The target is a bacterial DUF1902 domain-containing protein.

Target sequence: MKPLEFYVTAVWDAEAGVWVSESDIIGLHVEAASLDEFEAAAAELGPQLILENHITKRDLSQRSLSELIPWIKFHTPQRGGATAA

Starting nanobody, numbered sequentially along the chain: QVQLVESGGGLVQPGGSLRLSCAASGSSIRFNIMGWYRQAPGEQRESVASMFTNGLTNYADSVKGRFTISRDNAKNTVALQMNSLKPEDTAVYYCHAAKLRPNGLDEYWGQGTQVTVSS

Predicted complex (target, then binder):
């Protein structure tokens, strides 16, 4: 069984002056003034939304609890971008 | 931090019924995967029943149709209704709570309650 893998990207909205989320997690909508606030909100909401919107009966029957741990890759824009990986 | 306390165990004859209850304190169980595990002497602890936050349930094959997990978020409790009990169901039963986090999980265990099914 493969782990559940998702991404969350912080995209700067210059008109609103906030970071906004782009993600494959259904229902995840985060806006925050700083990247620290953005990541904290996404980390809190993401696993709950994955449980609610991405866990199927098949996943429940085929996966152990450790195999349900969501792997969430955060992509934040950085100058010269060494933070991912 | 969740603290879990089981109750409702005891001695019962084959074919009988018991209802286990698990009272949670410290925080709400609303966002936890709740479950019941059991361990017989000399055996590995095994999952009996679990319930996800969205109400989906999973049961061990050996208990399907006989056991029912339920939760009451307002009372912060989880229950296991056990019907048609067999000697093979004899074990210590543990309440379990899990909260998934990015790249990890938090788990909490009760102290356990003994269920003995004896003719």
């Amino acid at each position: 069984m493969k782990p559940l893998e998702f991404y969350v990207t912080a995209v700067w909205d210059a008109e609103a002056g906030v970071w906004v989320s782009e993600s494959d997690i259904i229902g995840l909508h985060v806006e925050a003034a700083s990247l620290d606030e953005f990541e904290a909100a996404a980390a809190e909401l993401g696993p709950q939304l994955i449980l609610e919107n991405h866990i199927t009966k098949r996943d429940l029957s085929q996966r152990s609890l450790s195999e349900l741990i969501p792997w969430i890759k955060f992509h934040t824009p950085q100058r010269g971008g060494a933070t991912a990986a | 931090q969740v603290q879990l306390v089981e109750s409702g165990g005891g001695l019962v004859q084959p074919g009988g019924s018991l209802r286990l209850s698990c009272a949670a304190s410290g925080s709400s169980i609303r966002f936890n995967i709740m479950g019941w595990y059991r361990q017989a002497p000399g055996e590995q602890r095994e999952s009996v029943a679990s319930m996800f936050t969205n109400g989906l349930t999973n049961y061990a094959d050996s208990v399907k149709g006989r056991f029912t997990i339920s939760r009451d978020n307002a009372k912060n409790t989880v229950a296991l209704q056990m019907n048609s009990l067999k000697p093979e169901d004899t074990a210590v039963y543990y309440c379990h709570a899990a909260k998934l986090r990015p790249n990890g999980l938090d788990e909490y265990w009760g102290q356990g309650t003994q269920v003995t099914v004896s003719s």

All structures and outcomes here are computed, and none has been measured by experiment.

## Trial 1

Do the binder replacements T57Y, L100Q and G104V weaken or strengthen its grip?

Prediction: They weaken it greatly. L100, in CDR3, rests against the target's L51, L68 and I69, while T57 and G104 make little or no contact. The variant has no reliable pose. Polar glutamine may suit that hydrophobic patch poorly, but its effect is not isolated.

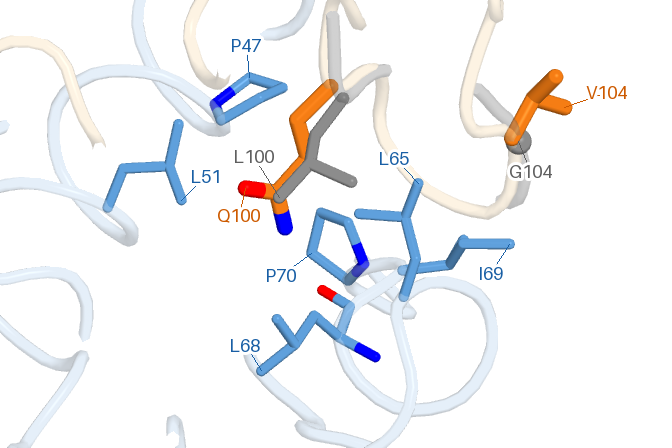
L100Q and G104V, overlaid on the earlier pose near target L51, L68 and I69, with old side chains gray, new ones orange and target residues blue. Each close-up shows one of several predicted models, with close polar atoms joined by dashes; the text counts only contacts that most of the models share.

## Trial 2

Does the F31M, N58D, L100Y variant show enhanced affinity over the current lead?

Prediction: No, comparable. Y100 keeps leucine's contacts, reaches target P70 and hydrogen-bonds to the backbone of target L65. However, binder A98 loses L65, and M31 in CDR1 gives up phenylalanine's contact with target Q48. D58 remains peripheral. Gains and losses may cancel, and the starting design stays the lead.

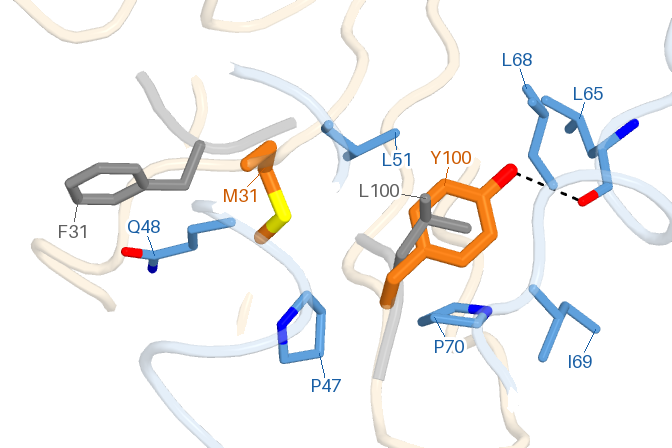
L100Y and F31M near target Q48, L51, L65 and P70.

## Trial 3

Does the F52W, T57I, R101A variant hold the target more tightly?

Prediction: Seemingly not; its grip loosens. F52, in CDR2, lies against target L60 and L68, whereas T57 and R101 contribute little contact. Tryptophan may be too bulky there, but without a dependable pose the cause is uncertain.

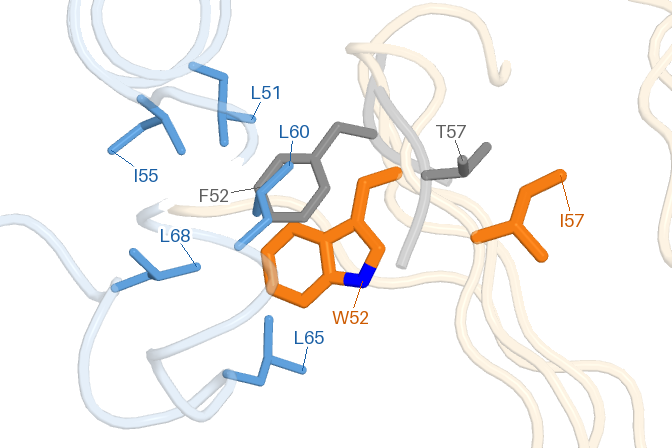
F52W and T57I near target L51, L60 and L68.

## Trial 4

Is the F52V, P102A, G104T variant an improvement on the current lead?

Prediction: Yes, an improvement. V52 keeps target L60 and trades L68 for L51. A102 retains target A43 and I72 but loses P47, and T104 only grazes the target. Binder N32 and E107 gain contacts with target L51 and L65, respectively. Smaller valine may let the loops settle differently, though no single replacement can take credit. All three carry forward.

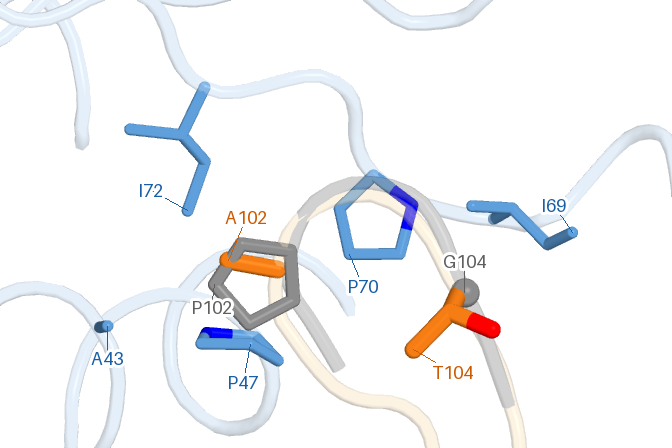
P102A and G104T near target A43, P47, I69 and I72.

## Trial 5

If the current lead acquires I33F, V52G and L100Y, which way does binding move?

Prediction: Downward, most likely. F33 reaches target L51, L60 and L65, and Y100 spreads over the hydrophobic patch. But G52 loses valine's hold on L51 and L60, and binder A98 and E107 leave L65. The added rings apparently fail to compensate.

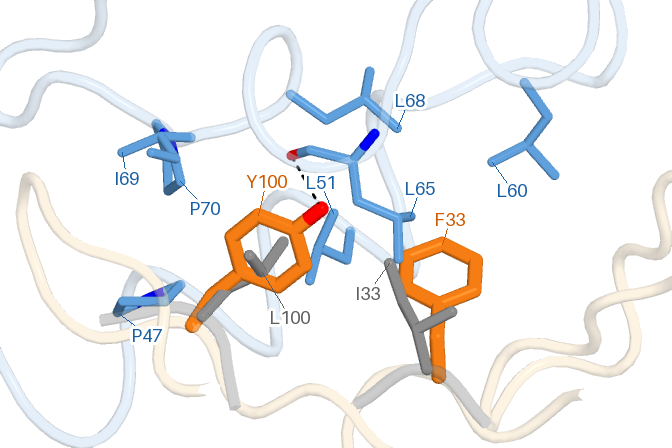
L100Y and I33F near target L51, L60, L65 and L68.

## Trial 6

What is the likely effect of R30N, R101W and L105M?

Prediction: Likely a loss in binding. N30 drops a faint contact with target Q48, W101 leans on target E44, and M105 keeps leucine's partners, target L65 and I69. Removing two arginines near acidic E44 may cost electrostatic attraction.

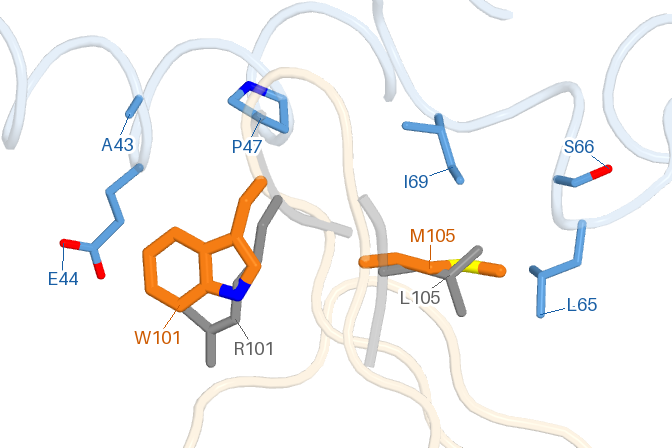
L105M and R101W near target E44, L65 and I69.

## Trial 7

Do S50G, N54G and A102S weaken or strengthen the grip?

Prediction: They weaken it. G50 loses a slight contact with target L60, and G54 forfeits a hydrogen bond to the backbone of target L51. S102 leaves target A43 and bonds to the backbone of I72, while binder N103 loses its own bond there. Two new glycines may also make CDR2 too flexible.

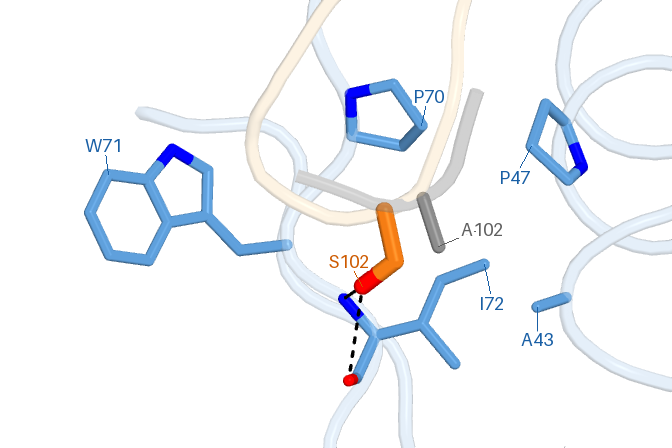
A102S near target A43, P70 and I72.

## Trial 8

Does the V52L, R101Y, N103D variant show enhanced affinity?

Prediction: No, diminished. L52 shifts from target L51 to I55, keeping L60, and Y101 stays marginal. N103 lies against target W71 and hydrogen-bonds to the backbone at P70 and I72; D103 loses all of this. Charged aspartate may suit that strand edge poorly, though the other replacements could contribute.

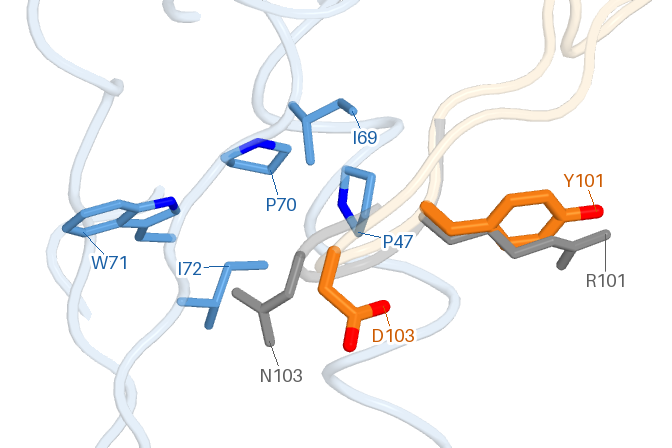
N103D and R101Y near target P70, W71 and I72.

## Trial 9

Does the S50W, N58D, L105H variant hold on more tightly?

Prediction: Seemingly not; its grip loosens sharply. Where serine only brushes target L60, W50 meets L60, S64, L65 and L68. D58 and H105 keep their predecessors' partners. Crowding by tryptophan, or polar histidine against target L65 and I69, could explain the drop.

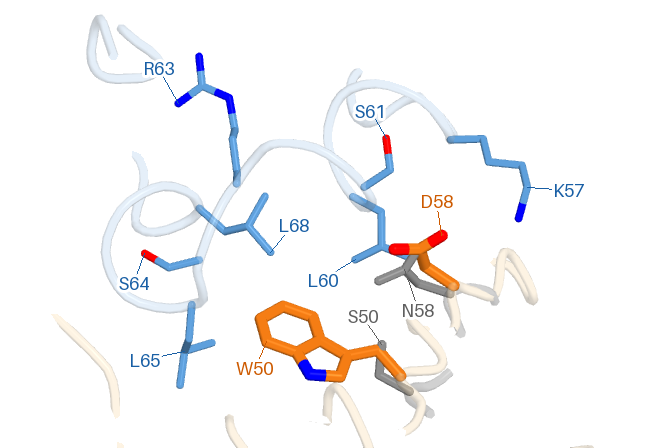
S50W and N58D near target L60, S61, L65 and L68.

## Trial 10

Would L100V, R101I and N103G improve on the current lead?

Prediction: No, a large step backward. No trustworthy pose emerges. The replacements shorten the side chain touching target L51, remove a positive charge and strip the side chain beside target W71. Together they may unsettle CDR3.

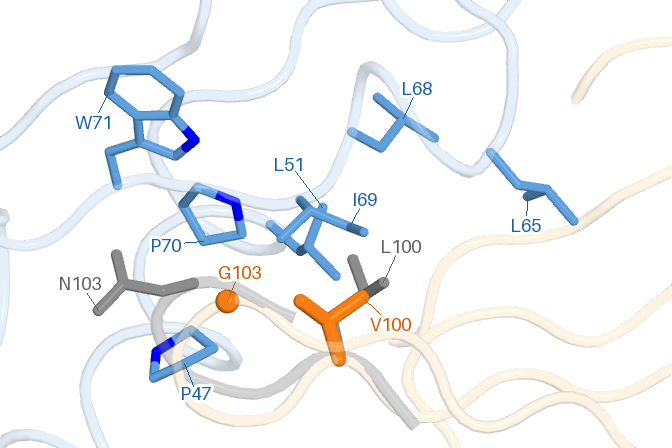
L100V and N103G near target L51, P70 and W71.

## Trial 11

If the current lead acquires L100W alone, where does binding go?

Prediction: Far downward, most likely. W100 extends beyond target L51 to L65, L68, I69 and P70, but binder A98 and E107 lose L65. The double ring probably crowds a site where tyrosine was tolerated in trial 2. Touching more residues need not mean fitting better.

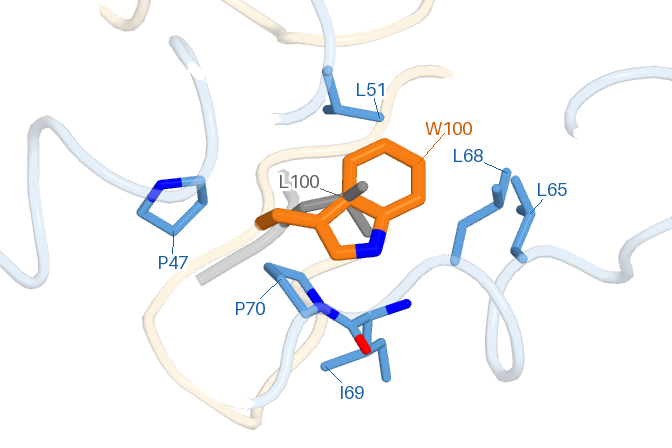
L100W near target L51, L65, L68, I69 and P70.

## Trial 12

What is the likely effect of R101Y by itself?

Prediction: Likely a loss in binding. Both side chains only skim target P47, I69 and P70, so the contacts do not explain it. Arginine's charge or its influence on loop shape may matter.

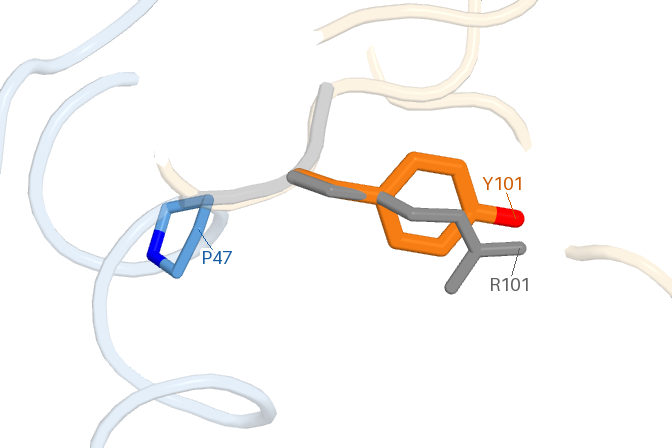
R101Y beside target P47.

## Trial 13

Does A102M weaken or strengthen the grip?

Prediction: It weakens it. M102 keeps target I72 but exchanges A43 for F74, and binder N103 loses its hydrogen bond to the I72 backbone. The longer side chain probably nudges the loop away from the strand.

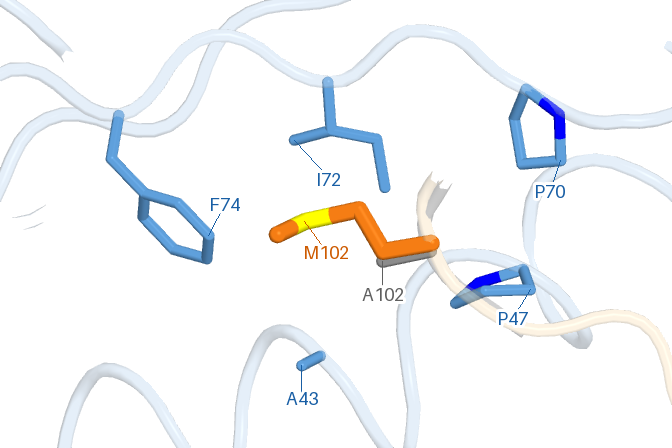
A102M near target A43, I72 and F74.

## Trial 14

Does the L56Y, A102P, N103Y variant show enhanced affinity over the current lead?

Prediction: Yes, enhanced. Y56 adds target T56 to leucine's contact with K57. The restored P102 keeps target A43 and I72. Y103 preserves both hydrogen bonds to the target backbone and packs against I72 as well as W71. Binder K99 gains a salt bridge with target E44. Broader packing and a stiffer loop plausibly help, and the three replacements carry forward together.

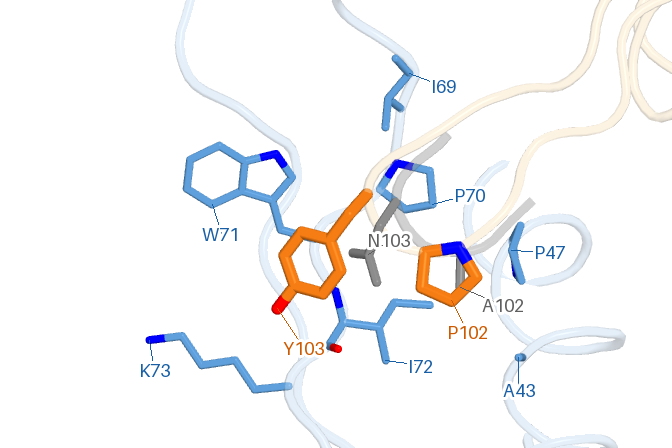
N103Y and A102P near target A43, P70, W71 and I72.

## Trial 15

Does the T57D, Y103G, L105E variant hold the target more tightly?

Prediction: Seemingly not; its grip is far looser. No credible pose remains. T57 is peripheral, but glycine removes the ring against target W71 and I72, and glutamate brings charge to hydrophobic target L65 and I69. Either could be costly.

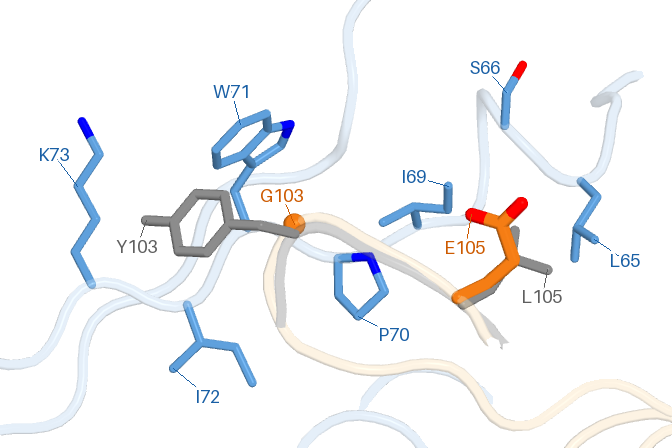
Y103G and L105E near target L65, I69, W71 and I72.

## Trial 16

Is the G55K variant an improvement on the current lead?

Prediction: Yes, an improvement. Glycine makes no lasting contact, whereas K55 lies against target E52 and hydrogen-bonds to its backbone. Binder T53 gains target Q48, L51 and E52, although binder N54 loses its bond to L51. Lysine seems to reseat CDR2 along the helix, perhaps helped by the nearby negative charge. It is kept.

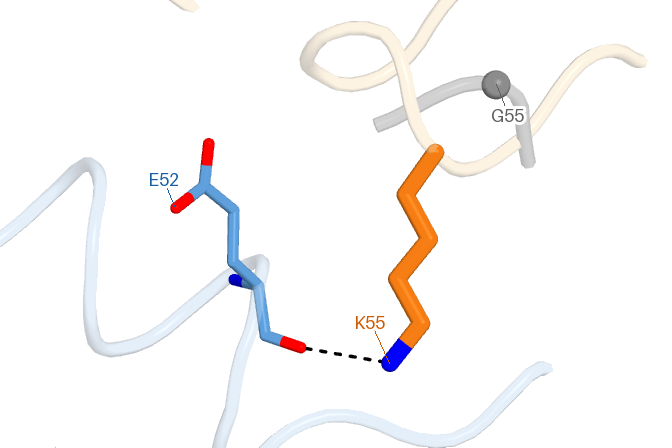
G55K beside target E52.

## The resulting design

The best design carries F52V, G55K, L56Y, N103Y and G104T. It is predicted to bind far better than the start, with a confidently modelled interface.

Final sequence: QVQLVESGGGLVQPGGSLRLSCAASGSSIRFNIMGWYRQAPGEQRESVASMVTNKYTNYADSVKGRFTISRDNAKNTVALQMNSLKPEDTAVYYCHAAKLRPYTLDEYWGQGTQVTVSS

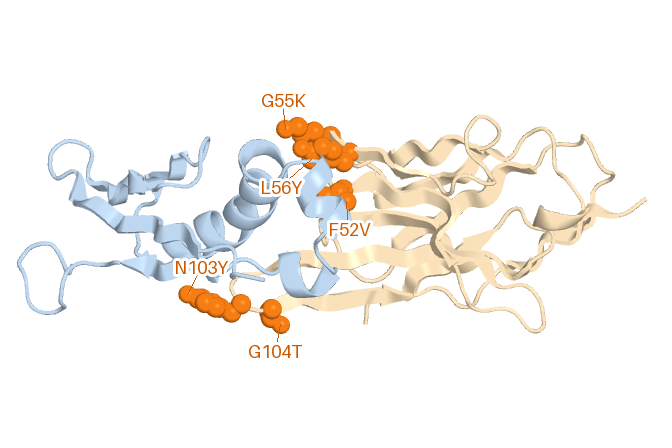
The final complex, with the target pale blue, the binder pale orange and side chains that differ from the start as orange spheres.

## What this target wants

The predictions favor moderately sized hydrophobic side chains on the target's L51, L60, L65, L68 and I69, supplied by binder V52, L100 and L105, with A98 alongside. At the target's P70 to I72 edge, they favor compact proline or alanine at binder position 102, followed by a tyrosine that packs while preserving hydrogen bonds to the backbone.

Around this core, binder Y56 covers target I55, T56, K57 and L60, R30 and K99 form salt bridges with target E44, and K55 meets target E52. R101 appears worth keeping despite its scant contact.

The predictions argue most directly against tryptophan at binder position 100, tyrosine at 101 and methionine at 102. Less certainly, since they came with other replacements, they disfavor glycine at 52 or 103, aspartate at 103, tryptophan at 50 or 52, and polar or charged side chains at 105.